The target is an acylphosphatase from Aquimarina.

Target sequence: MTKHYNITVKGIVQGVWYRKNTLEKAKQLNINGFVMNMPNGDVYVEAEGTSKQLNDLLEWCATGPEFAQVDTVSFEESHMKSFTDFEIRH

Starting antibody Fv, with heavy (HC) and light (LC) chains each numbered sequentially: VH: EVQLVESGGGLVQPGGSLRLSCAASGFTISKYSMSWVRQAPGKGLEWVATIHGSKGNTYYLDSVKGRFTISRDSSKNTLYLQMNSLRAEDTAVYYCAPTGNRASYYWGQGTLVTVSS VL: DIQMTQSPSSLSASVGDRVTITCKASQNIISNVAWYQQKPGKAPKTLIYLAILLHTGVPSRFSGSGSGTDFTLTISSLQPEDFATYFCLQNRNYPLTFGQGTKVEIK

Backbone model:
């Protein structure tokens, strides 16, 4: 069963290759959606996949790439948008 | 292997001071939010203070504000809690833990603080 | 401040039973709940974070669910080693706050 998560990552998460590494992780997990930098300094992810795929992504988001400093992560389930790939949005 | 080792507890009179230390190995404490959590004998868990990663913002339980100071020394990978003006109600086992989204680590065994005449 | 209210305060159950423990937050905390297990004389152990994620090494009989204000820890088939007190924590807003705990006893 496919679900949709909206994920917000706060901390020192921009300028540390977070988006590139999220793209790589999402491709590895076969997850569709997008990742983007927000003006307030957050990283925002929308992701669609099975519960296991999404939980693995969420677990990764809580740590992030080596130089990220993740203060908080939150997520909410939302309606499917039926993404067909995973991309970095600007 | 991740380890957290608390130390510096002991018996102290009301109004006294203690400095607790939490030595971390296996991860870099400045990457995460780190907290002190206490447990009075036979009671539940109570959050005491948090310090954020590289920004170093600090937050305190209201009853300890102005008396306790959380800090860290990144070169020693060690978290501290300076406790001044201790009161009997501060008697507890004190644990350090990463409390942001780094819930994957075991807590240390804690250090006992006893405040008694 | 956000109050976390756990229910029940204690329970007794038999090996193999499904056990459900709830926490209710006084304000919306979205997904920012962790669950801890503490056995007598021991430090707490992390079971679940972000409401639903199992810590590495936690048996699959444990699960977390809920969002917003209502959160649940479930043990699908209680085992003898699950004797413990269980705590929820909200870590969305300062001050961080724990529930009062739920003591699980085996009949």
């Amino acid at each position: 069963m496919t679900k949709h998560y909206n994920i917000t990552v706060k901390g020192i998460v921009q300028g540390v290759w977070y988006r590139k590494n999220t793209l790589e992780k999402a491709k590895q997990l076969n997850i569709n959606g997008f990742v983007m930098n927000m003006p307030n300094g957050d990283v925002y992810v929308e992701a669609e996949g099975t519960s296991k795929q999404l939980n693995d992504l969420l677990e990764w988001c809580a740590t992030g790439p080596e130089f990220a400093q993740v203060d908080t992560v939150s997520f909410e389930e939302s309606h499917m948008k039926s993404f067909t790939d995973f991309e970095i949005r600007h | 292997e991740v380890q957290l080792v608390e130390s510096g507890g002991g018996l102290v009179q009301p109004g006294g001071s203690l400095r607790l230390s939490c030595a971390a190995s296996g991860f870099t404490i400045s990457k995460y939010s780190m907290s002190w959590v206490r447990q009075a004998p036979g009671k539940g868990l109570e959050w005491v203070a948090t310090i954020h990663g590289s920004k170093g913002n600090t937050y305190y339980l209201d009853s300890v504000k102005g008396r306790f100071t959380i800090s860290r020394d990144s070169s020693k990978n060690t978290l501290y809690l300076q406790m001044n003006s201790l009161r009997a109600e501060d008697t507890a086992v004190y644990y350090c833990a990463p409390t942001g989204n780094r819930a994957s680590y075991y807590w240390g065994q804690g250090t006992l603080v006893t405040v008694s005449s | 401040d956000i109050q976390m209210t756990q229910s029940p305060s204690s329970l007794s159950a038999s090996v193999g039973d499904r056990v459900t423990i709830t926490c209710k937050a006084s304000q919306n905390i979205i997904s920012n709940v962790a669950w801890y297990q503490q056995k007598p004389g021991k430090a707490p152990k992390t079971l679940i974070y972000l409401a639903i994620l199992l810590h590495t090494g936690v048996p699959s009989r444990f699960s977390g669910s809920g969002s917003g204000t209502d959160f649940t820890l479930t043990i699908s088939s209680l085992q003898p080693e699950d004797f413990a007190t269980y705590f929820c924590l909200q870590n969305r807003n300062y001050p961080l706050t724990f529930g009062q705990g739920t003591k699980v006893e085996i009949k």

All structures and binding effects described here are predicted by computation, and none has been measured.

## Trial 1: CDR-L2

What does LC I52V/L53D do to the starting design, our first template? Predicted binding is greatly reduced. In the template, LC Ile52 rests on target Phe75, and LC Leu53 lies against Asn55, Leu58 and Glu59 of a target helix. The variant cannot be placed reliably, so its contacts are unknown. Shortening one hydrophobic side chain and putting a negative charge near target Glu59 could both contribute.

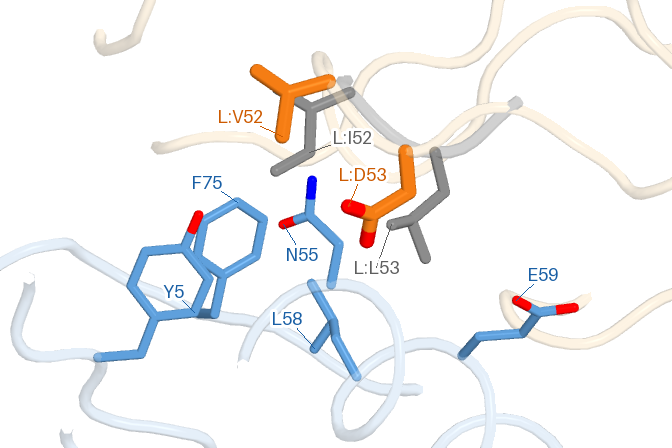
LC I52V/L53D laid onto the template's pose near target Leu58, Glu59 and Phe75, with old side chains gray, new ones orange and target residues blue. Each close-up shows one of several predicted models, with close polar atoms joined by dashes; some don't hold up in repeat predictions, and the text doesn't count them.

## Trial 2: CDR-H2

How does HC H52L/G53A fare? It is expected to be a stronger binder and becomes the template. HC His52 and Gly53 only graze Asp71, on a target strand. HC Leu52 now packs against that aspartate, while the backbone of HC Ala53 hydrogen-bonds to target Gln69 and Asp71. Alanine is less flexible than glycine and may steady the loop, though either substitution could supply the gain.

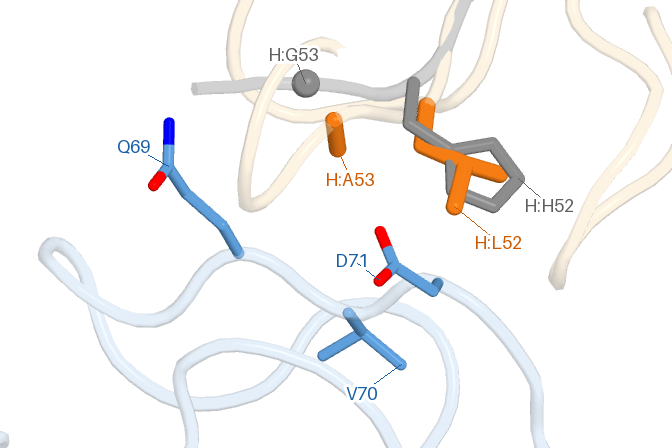
HC H52L/G53A beside target Gln69, Val70 and Asp71.

## Trial 3: CDR-L1

What happens with LC I30L/N32S? Predicted binding is reduced. LC Ile30 packs against target Glu76, and LC Asn32 hydrogen-bonds to the backbone of target Val73. Their replacements merely brush this strand, the serine perhaps being too short for the bond. Elsewhere, HC Asn101 loses contact with target Thr72, while HC Arg102 gains a hydrogen bond to target Thr63 and LC Leu50 reaches target Phe75.

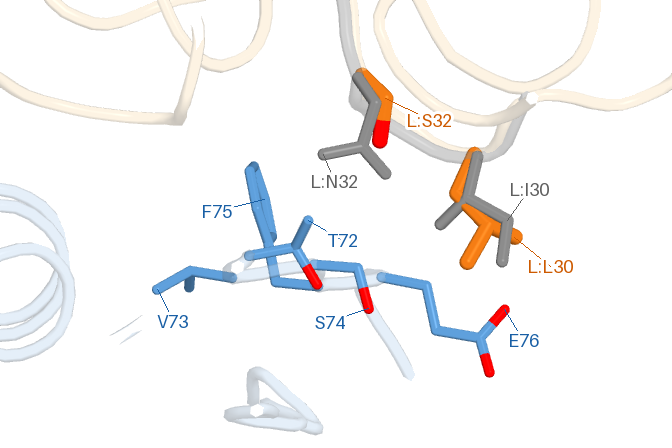
LC I30L/N32S along the target strand from Thr72 to Glu76.

## Trial 4: CDR-L1

And if the pair is LC I30K/N32S? This too is expected to be a weaker binder than the template. LC Lys30 keeps the packing on target Glu76, and HC Arg102 again bonds to target Thr63, but LC Ser32 makes no lasting contact. Both serine variants lose the bond to target Val73, making it a likely shared cause, although N32S is never tested alone.

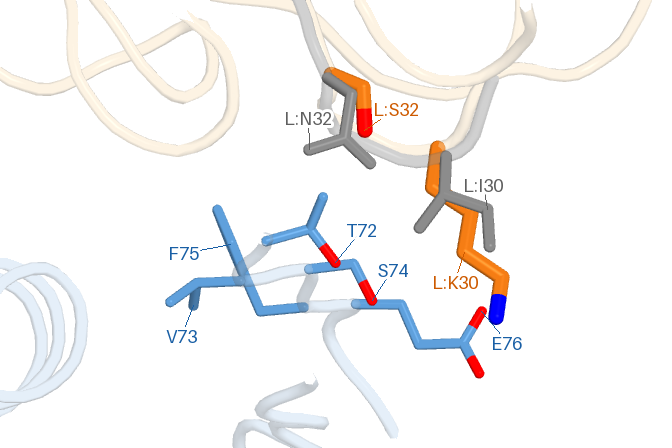
LC I30K/N32S near target Val73, Ser74 and Glu76.

## Trial 5: CDR-H1 and CDR-L2

What comes of HC Y32L with LC I52T? Predicted binding falls sharply. HC Tyr32 skims target Ala62 and Thr63, whereas leucine has no stable contact. Its neighbors lose their hold too, HC Ser30 on target Gln69 and HC Lys31 on target Thr63, so the tyrosine may support the loop. Meanwhile, the smaller, more polar LC Thr52 hardly reaches the target Phe75 ring that isoleucine covers.

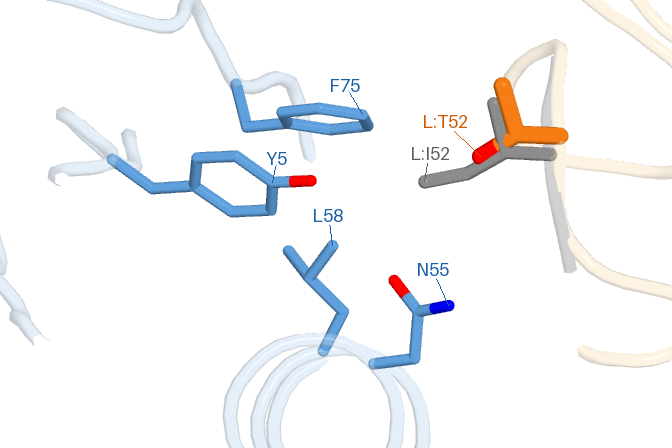
LC I52T with target Tyr5, Leu58 and Phe75.

## Trial 6: CDR-H3 and CDR-L2

How do the aromatic substitutions HC N101F and LC L53Y perform? The variant is expected to be a much weaker binder. HC Asn101 hydrogen-bonds to the backbone of target Ala62 and packs along target Val70 to Val73. Phenylalanine retains only packing on Ala62, suggesting that the ring fits poorly between helix and strand. LC Tyr53 trades target Glu59 for Phe75 and a hydrogen bond to Tyr5, while LC Leu50 loses target Val73.

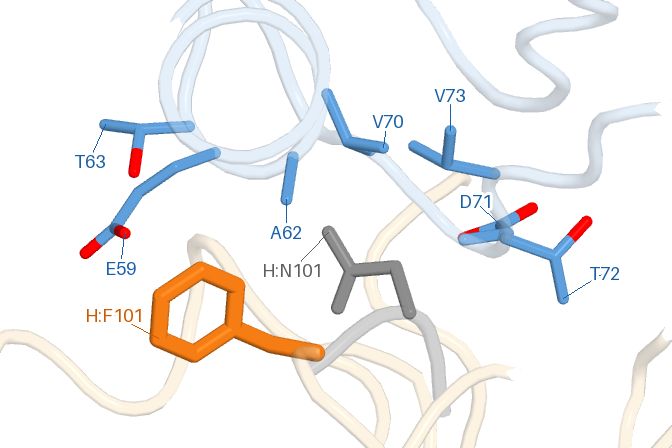
HC N101F beside target Ala62 and Val70 to Val73.

## Trial 7: CDR-L1 and CDR-L2

What is the effect of LC N32L/L53Q? Predicted binding is far weaker. LC Leu32 packs on target Val73, but its side chain cannot form asparagine's hydrogen bond. LC Gln53 gives up leucine's contacts with the target helix. The antibody also adopts a different pose, so the loss is hard to assign to either site.

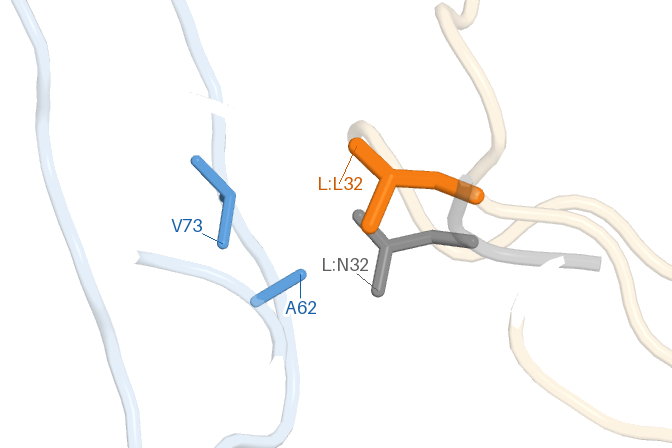
LC N32L near target Ala62 and Val73, with the template laid onto the variant's pose.

## Trial 8: CDR-H2 and CDR-L2

Where does HC A53L with LC I52S lead? It gives reduced predicted binding. HC Leu53 packs against target Gln69 but lacks the backbone hydrogen bonds made with alanine, perhaps because its bulk displaces the loop. LC Ser52 has little contact left with target Phe75. HC Ser30 and Lys31 also let go of target Gln69 and Thr63, respectively, although HC Arg102 picks up target Ala62.

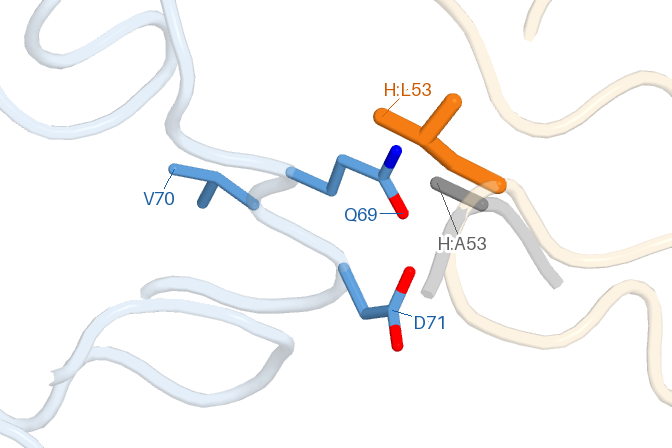
HC A53L next to target Gln69, Val70 and Asp71.

## Trial 9: CDR-H1 and CDR-H3

What does HC S33V/N101S bring? Predicted binding is improved, and this variant is the new template. HC Val33 packs against target Asp71, which serine scarcely reaches. HC Ser101 touches less of the target than asparagine, keeping Thr72 and Val73, and its hydrogen bond goes to the backbone of Val73 instead of Ala62.

HC Arg102 settles against target Ala62 and Thr63, while HC Ser30 loses its bond to target Gln69 and HC Lys31 leaves Thr63. A closer fit to the strand may outweigh these losses, but the two substitutions cannot be credited separately.

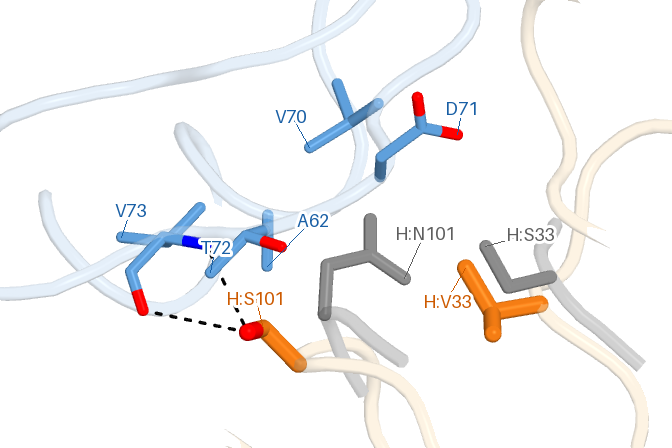
HC S33V/N101S with target Ala62, Asp71, Thr72 and Val73.

## Trial 10: CDR-H2 and CDR-H3

How does HC S54R/R102S compare? A weaker binder is expected. HC Ser54 packs on target Gly11 and Ile12 and hydrogen-bonds to target Asp71 through both backbone and side chain. Arginine keeps only the Ile12 contact, despite a charge that complements aspartate, so this spot may need a compact residue. HC Ser102 loses most of arginine's packing on the target helix.

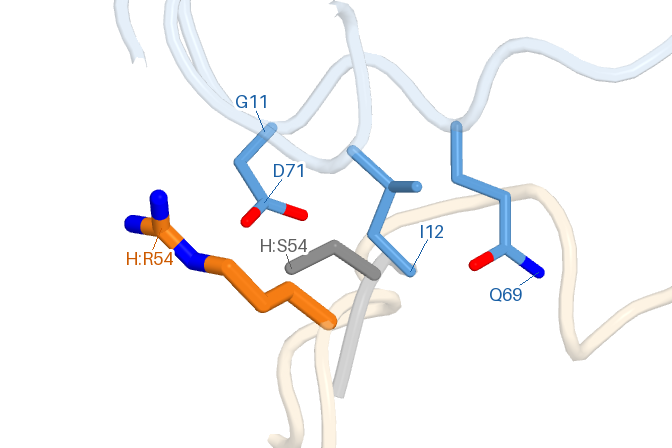
HC S54R near target Gly11, Ile12 and Asp71.

## Trial 11: CDR-L2

What follows from LC L50R/L53E? Predicted binding drops steeply. In the template, LC Leu50 packs on target Val73 and LC Leu53 on target Asn55. No dependable pose emerges for the variant. One plausible reason is the cost of moving charged groups out of water and onto a partly hydrophobic surface.

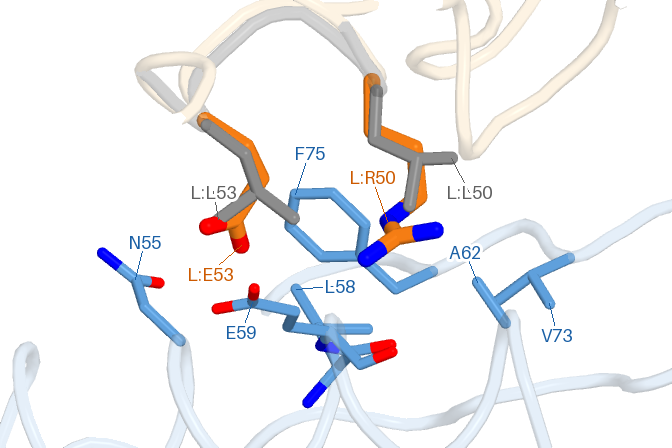
LC L50R/L53E laid onto the template's pose near target Asn55, Leu58, Glu59 and Val73.

## Trial 12: CDR-H3

What about HC S101N/R102K? Predicted binding is essentially unchanged, and the template stays. The restored HC Asn101 makes no persistent contact, giving up serine's hold on target Thr72 and Val73. HC Lys102 forms a salt bridge with target Glu59 in place of arginine's packing on Ala62 and Thr63, and HC Lys31 bonds to the backbone of target Thr63 and Pro65. Gains and losses appear to cancel.

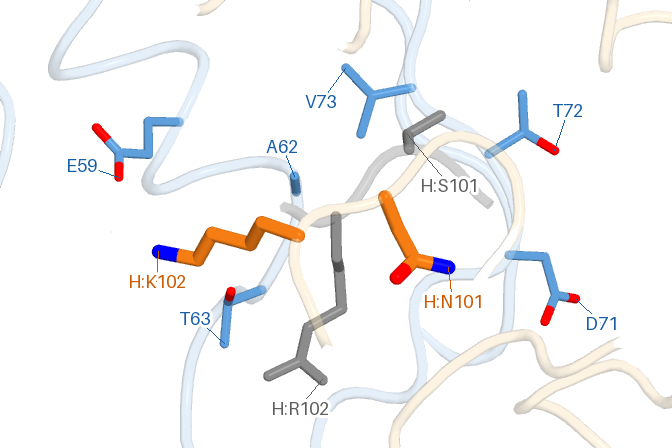
HC S101N/R102K with target Glu59, Thr63, Thr72 and Val73.

## Trial 13: CDR-H1 and CDR-L2

How does HC V33F with LC I52E turn out? It is expected to bind much more weakly. HC Phe33, though larger than valine, makes only glancing contact with target Asp71. LC Glu52 still lies on target Phe75 and adds a hydrogen bond to target Tyr5. An ill-fitting ring or a charge against an aromatic surface may be responsible, but the contacts alone do not explain so large a loss.

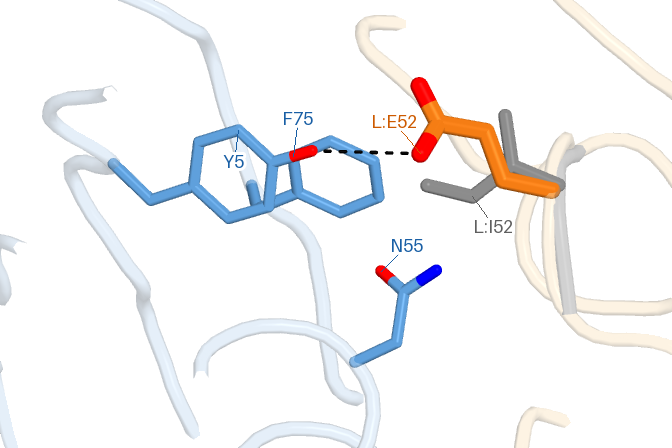
LC I52E beside target Tyr5, Asn55 and Phe75.

## Trial 14: CDR-H1 and CDR-L1

What results from HC V33N with LC V33L? Binding is predicted to weaken. HC Asn33 exchanges valine's packing on target Asp71 for a hydrogen bond to that residue's backbone, which may not repay the cost of shedding water. LC residue 33 has no regular target contact before or after, so any effect there is probably indirect.

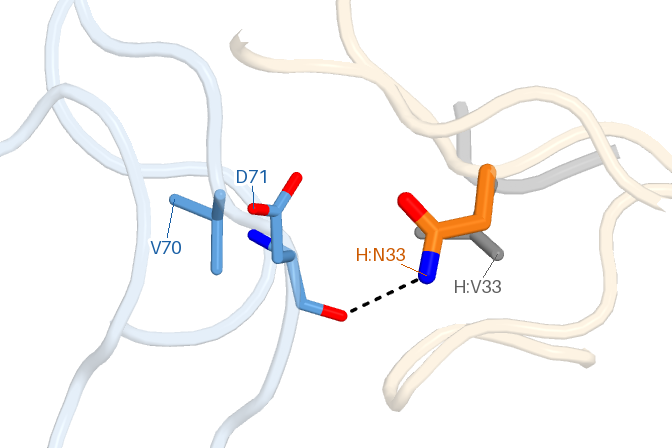
HC V33N next to target Val70 and Asp71.

## Trial 15: CDR-H3 and CDR-L1

What changes with HC R102T and LC N32W? Predicted binding is reduced by a wide margin. HC Thr102 keeps target Ala62 and swaps Thr63 for Val70. LC Trp32 preserves the hydrogen bond to the backbone of target Val73 and adds packing on Ser74. HC Ser30 and Lys31 gain hydrogen bonds as well, so the contacts offer no clear explanation.

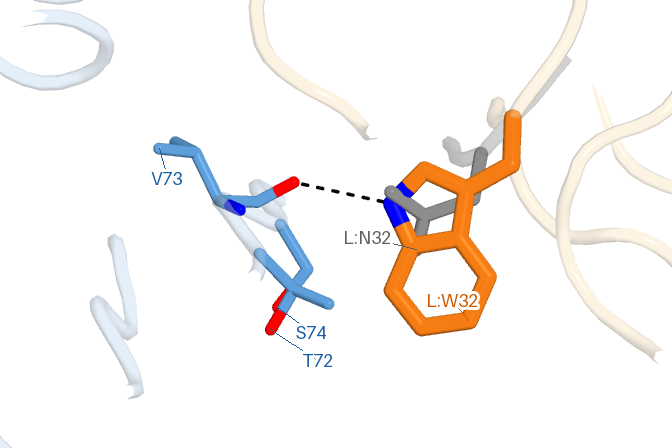
LC N32W along target Thr72, Val73 and Ser74.

## Trial 16: CDR-H2 and CDR-L2

What does HC L52R with LC L50Y do? A far weaker binder is expected. HC Arg52 adds a salt bridge to leucine's packing on target Asp71, LC Tyr50 spreads from target Val73 onto Ala62 and Phe75, and HC Lys31 gains bonds to the target backbone. However, HC Ser101 loses target Val73 and HC Arg102 loses target Ala62. The larger side chains may be pushing CDR-H3 out of place.

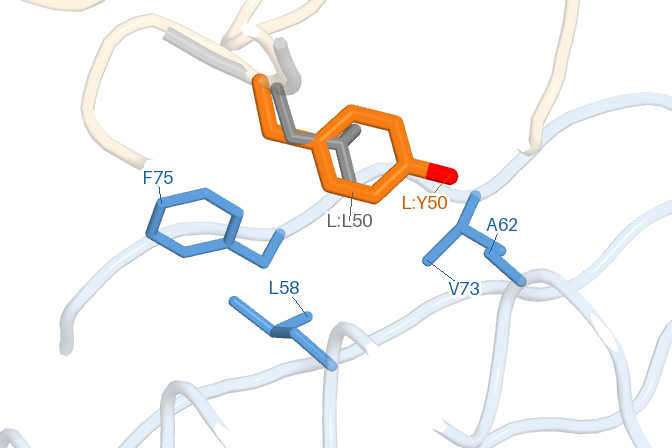
LC L50Y with target Leu58, Ala62, Val73 and Phe75.

## Trial 17: CDR-L2 and CDR-L3

How does LC L53R/R92K affect the design? Predicted binding is much reduced. LC Arg53 keeps leucine's packing on target Asn55, hydrogen-bonds to its backbone and forms a salt bridge with target Glu59. LC Lys92 loses only arginine's faint contact with target Ser74. These changes do not account for the decline, though exposed salt bridges often contribute little.

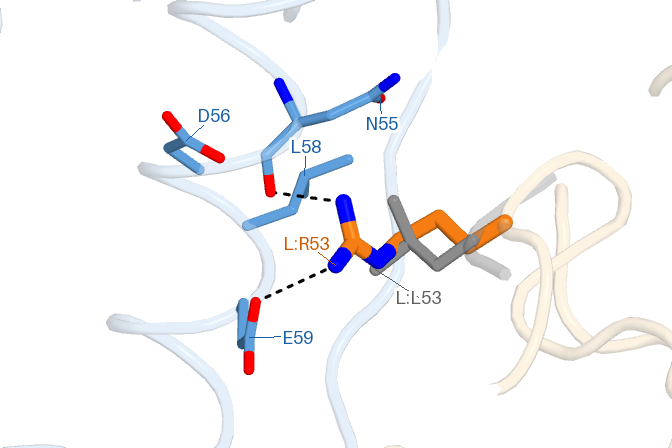
LC L53R beside target Asn55, Leu58 and Glu59.

## The design and its target

Which design comes out best? It is the template from trial 9, carrying HC S33V/H52L/G53A/N101S and the original LC. It is expected to be a stronger binder than the starting design, and its interface is modelled with confidence.

Final sequence: VH: EVQLVESGGGLVQPGGSLRLSCAASGFTISKYVMSWVRQAPGKGLEWVATILASKGNTYYLDSVKGRFTISRDSSKNTLYLQMNSLRAEDTAVYYCAPTGSRASYYWGQGTLVTVSS VL: DIQMTQSPSSLSASVGDRVTITCKASQNIISNVAWYQQKPGKAPKTLIYLAILLHTGVPSRFSGSGSGTDFTLTISSLQPEDFATYFCLQNRNYPLTFGQGTKVEIK

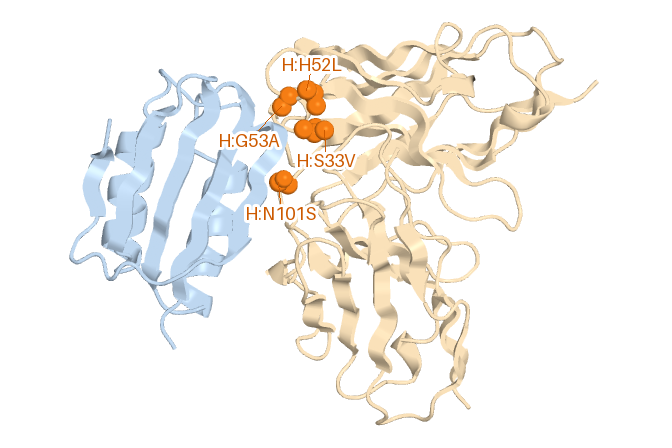
The whole final complex, with the target pale blue, the binder pale orange and side chains that differ from the start as orange spheres.

What does this target want from a binder? The predictions favor a close fit along the target strand from Asp71 to Glu76. Around target Asp71, they prefer modest hydrophobic side chains at HC Val33 and Leu52, with small HC Ala53 and Ser54 supplying hydrogen bonds. Farther along, polar HC Ser101, LC Asn32 and LC Ser31 bond to the target backbone at Val73 and Phe75.

Aliphatic side chains are favored at LC Ile30, Leu50, Ile52 and Leu53, which cover target Glu76, Val73, Phe75 and Asn55, respectively. Long, basic residues complete the interface, with HC Arg102 lying on target Ala62 and Thr63 and HC Lys31 bonding to the backbone of target Glu66.

The predictions argue against polar or charged replacements for the CDR-L2 hydrophobic residues, against new aromatic rings at HC 33 and 101 or LC 32, 50 and 53, and against bulk at HC 53 and 54. An added salt bridge or hydrogen bond does not by itself signal better predicted binding. Because every trial pairs two substitutions, these preferences are inferences from the overall pattern.